User: How can a binder grip an exposed strand whose backbone offers hydrogen bonds, but whose side chains mix greasy groups with many charges? The target is dTTP/UTP pyrophosphatase from Aquificota.

Target: MLLMEVILASSSPRRRQILNLIGLKDFKVVPPKGREVKVRKPSDVRKNALLKGESVLKELPKAGKYLVIASDTAVFINGRFLGKPSSPQEAREMLKTLSGNWHTVYTSIGVFLKEGSRVRKKLILDRARVKFKKLSDGEMDWYISTGEPLDKAGAYGIQGYGAIFVEKIVGDYFTVMGMSPNKLYGLLVELLGEERVLKLLNG

Starting minibinder: VKIRRNDDDSVEYEQEVPGLRLKMRIPGDDAHVGIDIELDEDVSEEERREQRRAEEEMDRFLDEELERLRKRRERQ

In silico complex, binder last:
């Protein structure tokens, strides 16, 4: 029997909440370090998930068994990716672009199993489509005043105040939130087998 | 590099270099792309560069295929 340490390579409260929701509670949070690439194409979302996981792997002892979970999320509309807004004015412009329109949310999940010098990595690049209601000026001003948009790609979060703007989702709600538990579970089973994963979720 | 296009319109991509095995499956609807990487970090610096080059090749193939599928979807 080998002790495996589980690490979430994310400072996102949303991703912690998702792990807790499915019963994976025995883990450490290690914020990823280093530079993310600016997302210009879908593979950049995968690359960022990979870079986040690798930044944490670099800091781990050579000996031992570690499972690292990382993720990255990006918003795509009108042929371009929206990053985090740099100002309330930019947040407003992003919300105007999303207002009344469909957009795509890409999320990549990476799971990394390190045993000595060997690392097995499983990644997925997933997407969901989201329709926003048409937003009024008052609604946009109110939402920006909450502060919620300022640290989120596309200037919104589905799991908070921004929920009132989401009219329809095609795909997995948790993909929009930032990490699908269904997809994460699939990756973990591929690495560890169903029995071991279910034990992690009880714990 | 081994590339296989299946009857269900999915694409499988495989590449192996010293200490690295890459596998990728791109479904025809591109809704979820799976990537499996087996990596041994105990290799030479030149082998590490080869590993990174292989990952870059995979990423280029992925972006080209995703763009092709997106354009096809927009025409329908």
């Amino acid at each position: 029997m080998l002790l495996m340490e589980v690490i979430l390579a994310s400072s996102s409260p949303r991703r912690r909440q998702i792990l807790n929701l499915i019963g994976l509670k025995d883990f450490k949070v290690v914020p990823p370090k280093g530079r993310e690439v600016k997302v210009r194409k879908p593979s950049d979302v995968r690359k960022n998930a990979l870079l986040k996981g690798e930044s944490v792997l670099k800091e781990l002892p050579k000996a031992g068994k570690y499972l690292v979970i990382a993720s990255d999320t990006a918003v795509f509309i009108n042929g371009r990716f929206l990053g985090k807004p740099s100002s309330p004015q930019e947040a407003r412009e992003m919300l105007k672009t999303l207002s009344g329109n469909w957009h795509t949310v890409y999320t990549s999940i990476g799971v990394f199993l390190k045993e000595g010098s060997r690392v097995r990595k499983k990644l997925i690049l997933d997407r969901a489509r989201v329709k926003f209601k048409k937003l009024s000026d008052g609604e946009m001003d109110w939402y920006i005043s909450t502060g919620e948009p300022l640290d989120k790609a596309g200037a919104y979060g589905i799991q908070g105040y921004g929920a009132i703007f989401v009219e329809k989702i095609v795909g997995d709600y948790f993909t929009v939130m930032g990490m699908s538990p269904n997809k994460l579970y699939g990756l973990l089973v591929e690495l560890l087998g169903e029995e071991r994963v279910l034990k992690l979720l009880n714990g | 590099v081994k590339i296989r296009r299946n009857d269900d319109d999915s694409v499988e991509y495989e590449q192996e270099v010293p200490g690295l095995r890459l596998k990728m499956r791109i479904p025809g609807d591109d809704a979820h792309v799976g990537i499996d990487i087996e990596l041994d970090e105990d290799v030479s610096e030149e082998e590490r560069r080869e590993q990174r080059r292989a990952e870059e090749e995979m990423d280029r193939f992925l972006d080209e295929e995703l763009e092709r599928l997106r354009k096809r979807r927009e025409r329908q």

Reply: The binder pairs its fourth strand with that target strand and rests its helix against target S43 and R46. All structures and outcomes here are computed predictions, untested by experiment.

User: Binder loop residue D42 grazes target S117. What is the expected binding outcome of D42Y?

Reply: Likely comparable to the start. The tyrosine lies against S117, while binder A31 loses its backbone hydrogen bond to target R127. The edit is not kept.

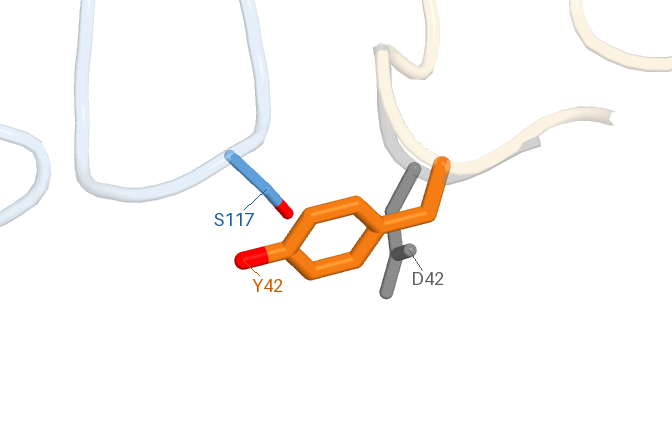
D42Y beside target S117, with the old side chain gray, the new one orange and target residues blue. Throughout, dashed lines are the polar contacts of just the one model drawn; the description keeps to bonds found in a majority of the models.

User: Binder D40 hydrogen-bonds to target S117, D42 grazes it, and helix residue E55 sits near the like-charged target E54. Would D40E/D42K/E55V make the complex more or less stable?

Reply: About equally stable, as modelled. E40 and K42 make no lasting contact, and V55 brushes target R46. Relieved repulsion may offset the lost hydrogen bond. The starting design stays.

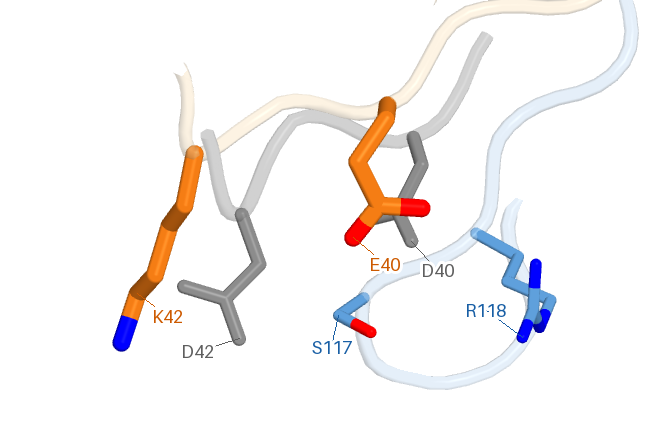
D40E/D42K with target S117 and R118.

User: Binder V33, I35 and E41 make backbone hydrogen bonds to target L125, L123 and S117 respectively, and I35 leans on target R46 and L123. How does V33A/I35L/E41W affect affinity?

Reply: Predicted affinity falls sharply. All three backbone bonds go, as do two hydrogen bonds to target R127. Losing two beta-branched residues, which favor strands, may loosen the pairing, though this mutant isolates no single edit.

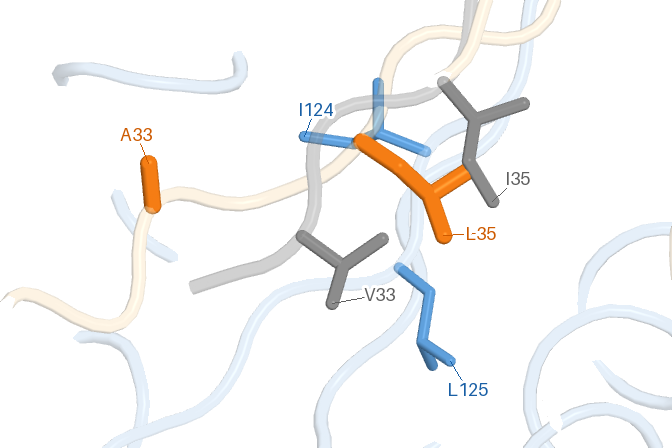
V33A/I35L with target I124 and L125, the old binder laid onto the new pose.

User: Binder strand residue L39 pairs with the backbone of target V119. How would you rate L39V?

Reply: Neutral for predicted binding, and not kept. Valine preserves the pairing and nestles against target V119 and K121, apparently adding too little to matter.

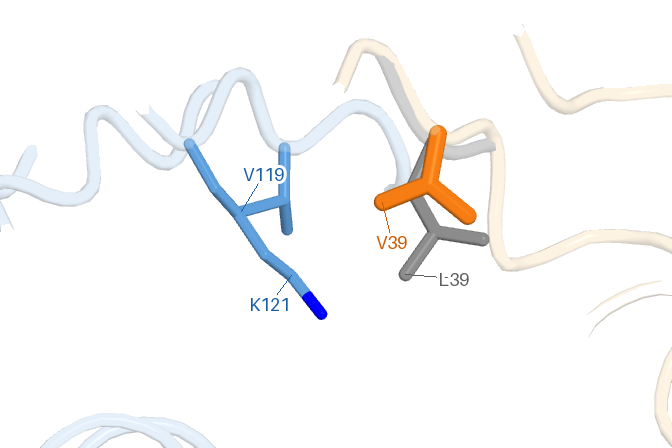
L39V with target V119 and K121.

User: Binder A31 and V33 pair with target R127 and L125, while helix residue D59 touches target S43 and forms a salt bridge with R46. Does A31N/V33Q/D59R improve or worsen binding?

Reply: It is predicted to worsen it greatly. N31 hydrogen-bonds to R127 and Q33 to R46, but R59 finds no steady partner. Reversing a charge beside R46 is a plausible cause, though the other edits may contribute.

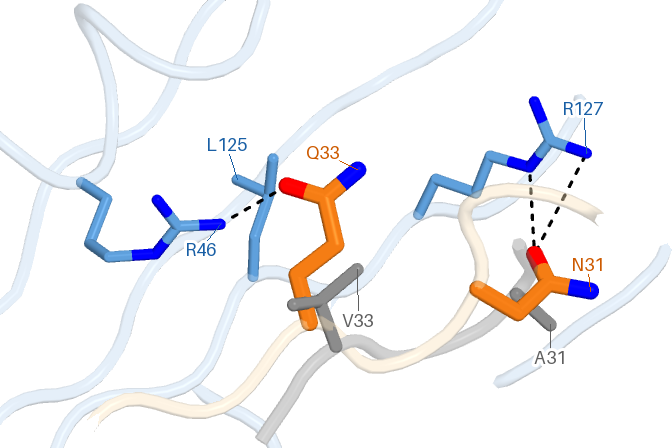
A31N/V33Q with target R46, L125 and R127.

User: Binder strand residue E38 lies against target R120 in a salt bridge. Should the E38F mutant bind worse than the best design so far?

Reply: No, about the same is expected. The ring still rests on R120, perhaps compensating for the salt bridge. The starting design remains.

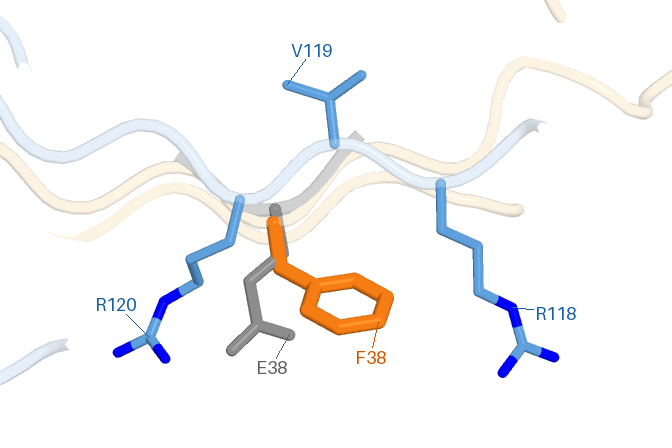
E38F with target R118, V119 and R120.

User: Binder A31 pairs with target R127, I37 pairs with and leans on target K121, and helix residue L62 touches target S43. What is expected of A31F/I37K/L62R?

Reply: Binding is likely to be severely impaired. No reliable bound arrangement emerges, so contacts cannot explain it. The new positive charges might be unwelcome on this basic surface.

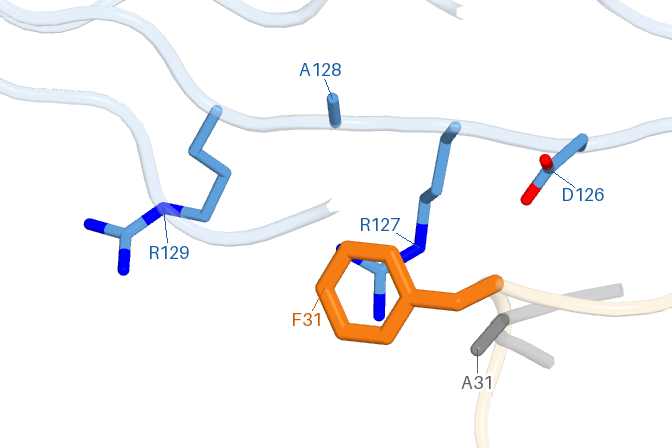
A31F with target D126, R127, A128 and R129, the mutant laid onto the earlier design's pose.

User: Binder helix residue E64 has no lasting target contact. Would E64R make the complex more or less stable?

Reply: More stable, by prediction, so it becomes the best design so far. R64 has no steady partner either, and binder L66 loses its contact with target P42, so the contacts do not explain the gain.

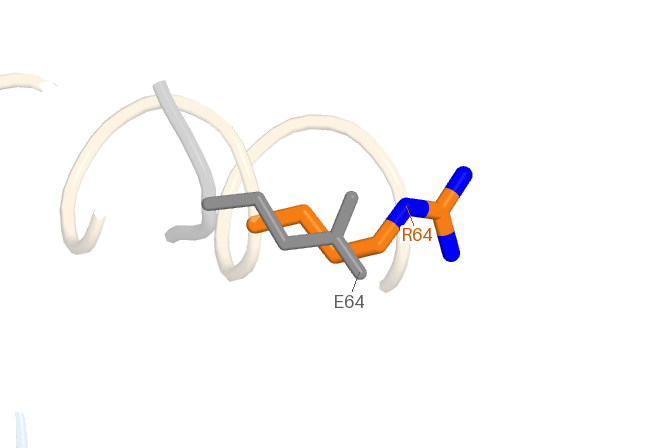
E64R, with no target residue near enough to draw.

User: With E64R carried forward, how does D42S, at the binder loop position grazing target S117, affect affinity?

Reply: Computed affinity drops steeply. S42 hydrogen-bonds to S117, but binder D40 loses target S117 and R118, and binder D59 loses a salt bridge to target K47. Since tyrosine and lysine are tolerated here in earlier mutants, this rearrangement seems a likelier cause than the missing charge.

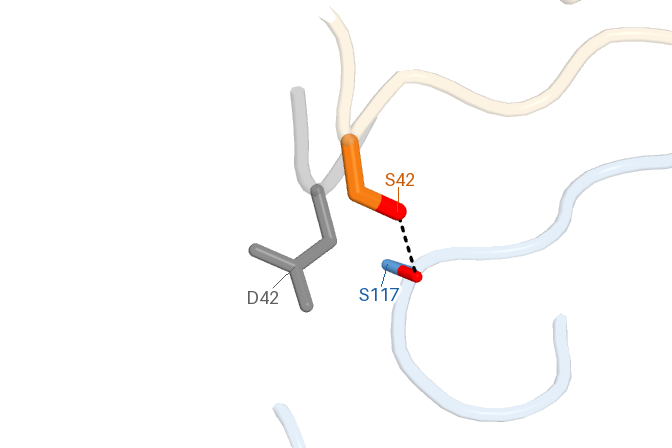
D42S beside target S117.

User: Binder I35 rests on target R46 and pairs with L123. How would you rate I35L alone?

Reply: Very harmful to predicted binding. Leucine keeps both contacts and adds side-chain contact with L123, yet the binder's D40 and D59 again lose target R118 and K47. Its different branching may shift how the binder sits.

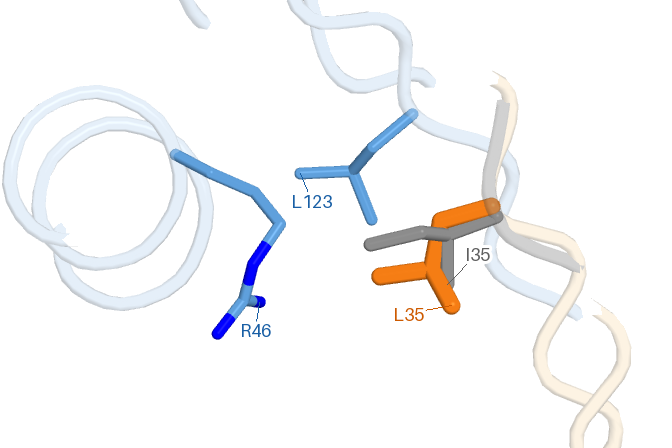
I35L with target R46 and L123.

User: Binder helix residue L66 lies against target S43. Does L66V improve or worsen binding?

Reply: It worsens modelled binding. Valine meets target P42 instead, and the same R118 and K47 contacts disappear despite new ones along the helix. A shorter side chain, less suited to helices, may reseat this segment.

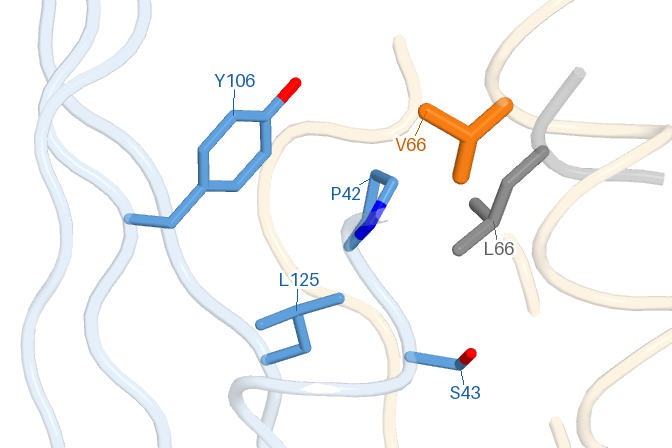
L66V with target P42, S43, Y106 and L125.

User: Binder strand residue H32 hydrogen-bonds to target D126 and touches K183. Should H32L bind worse than the best design so far?

Reply: No, it is predicted to bind better, and it is kept. Leucine fits against target I124, D126 and K183. Nonpolar contact apparently outweighs losing that hydrogen bond, along with the links from binder A31 to target R127 and binder E38 to target R120.

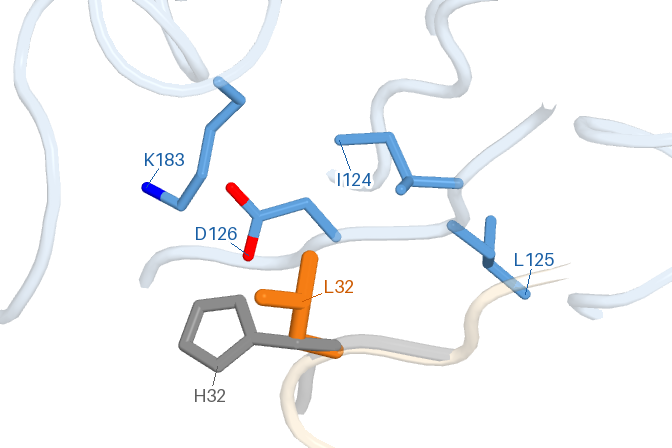
H32L with target I124, L125, D126 and K183.

User: Binder loop residue E41 makes a backbone hydrogen bond to target S117. What is expected when E41L is added to H32L/E64R?

Reply: Binding is predicted to be impaired, so the edit is dropped. The backbone bond persists, and the contacts offer no explanation.

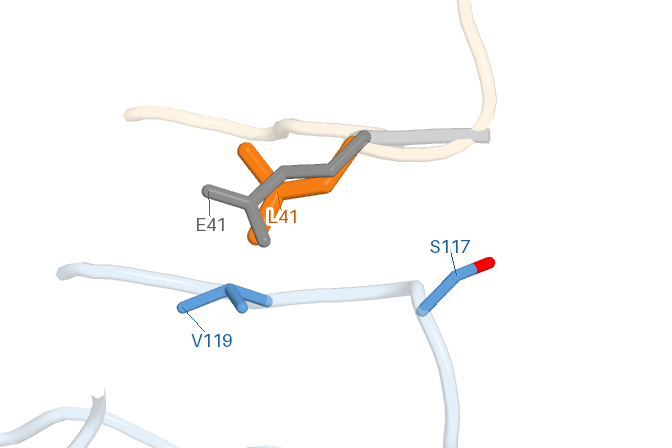
E41L with target S117 and V119.

User: Binder strand residue G34 only brushes target L123 and I124, while L39 and E41 pair with target V119 and S117. Would G34R/L39V/E41L make the complex more or less stable?

Reply: More stable, as computed, and all three edits are carried forward. R34 lies along I124 and forms a salt bridge with target E190, despite the nearby positive charge of target K122. V39 adds side-chain contact with V119, and both backbone bonds hold. Arginine may suit this spot by offering a greasy stem and a charged tip, though this mutant alone cannot assign credit.

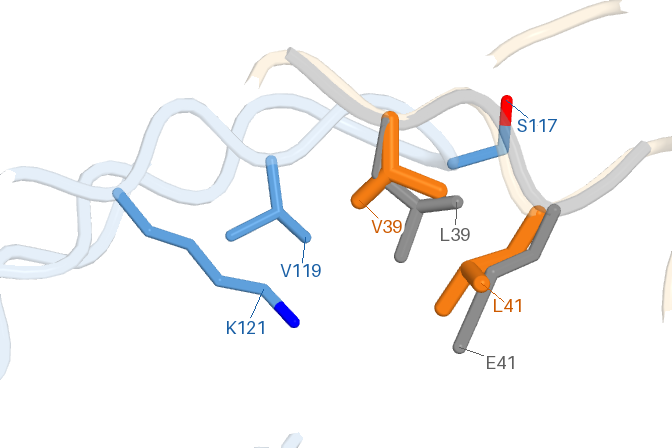
L39V/E41L with target S117, V119 and K121.

User: Binder R34 now touches target I124 and E190. How does reverting it, R34G, affect affinity?

Reply: Predicted affinity decreases, so R34 stays. Glycine merely skims target L123 and I124, and the salt bridges that binder D36 and E38 gain with target R120 apparently do not compensate. This isolates a contribution from the arginine.

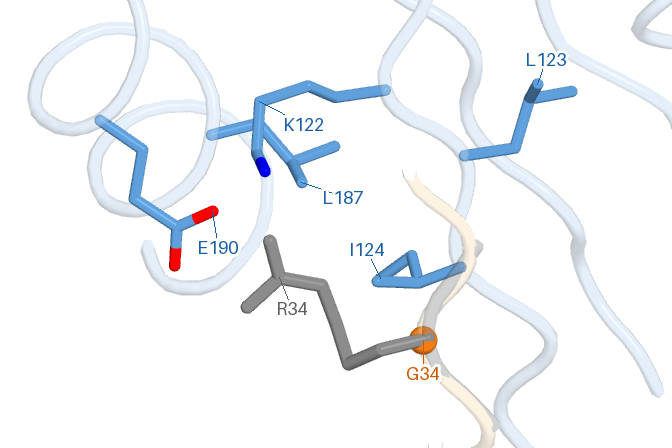
R34G with target K122, L123, I124, L187 and E190.

User: Which design is best overall?

Reply: The H32L/G34R/L39V/E41L/E64R mutant, which has a confidently modelled interface and is predicted to bind far better than the start.

Final sequence: VKIRRNDDDSVEYEQEVPGLRLKMRIPGDDALVRIDIEVDLDVSEEERREQRRAEEEMDRFLDRELERLRKRRERQ

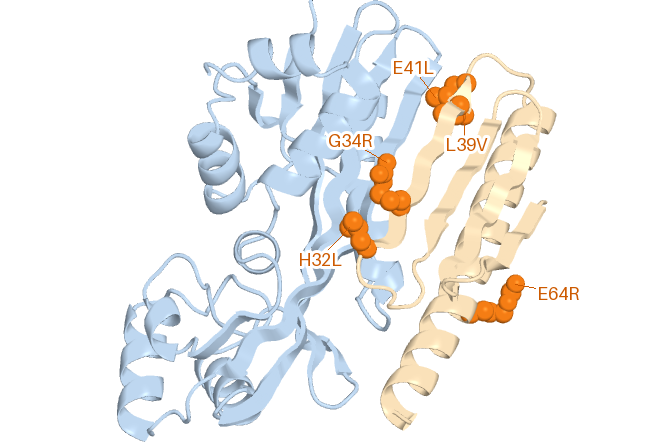
The final complex, with the target pale blue, the binder pale orange and side chains that differ from the start as orange spheres.

User: What does this target want from a binder?

Reply: The predictions favor a paired strand, with binder V33, I35, I37, V39 and L41 bonding to the backbone of target L125, L123, K121, V119 and S117. Isoleucine is strongly preferred to leucine at binder position 35, whereas 39 accepts leucine or valine. On the strand's other face, they favor leucine at 32 and arginine at 34, both covering target I124, with the arginine reaching target E190.

Binder acids meet the basic surroundings: D30 with target R127, D36 with K122, and D59 with R46 and K47. In the binder helix, the predictions favor leucine over valine at 66 and, for unclear reasons, arginine at 64. L41 is retained without evidence that it helps.

They argue against serine at binder position 42, against edits that loosen the strand pairing and, less certainly, against positive charges at 37, 59 or 62. A new local contact is not enough, since several mutants gain one and still fare worse as contacts elsewhere slip.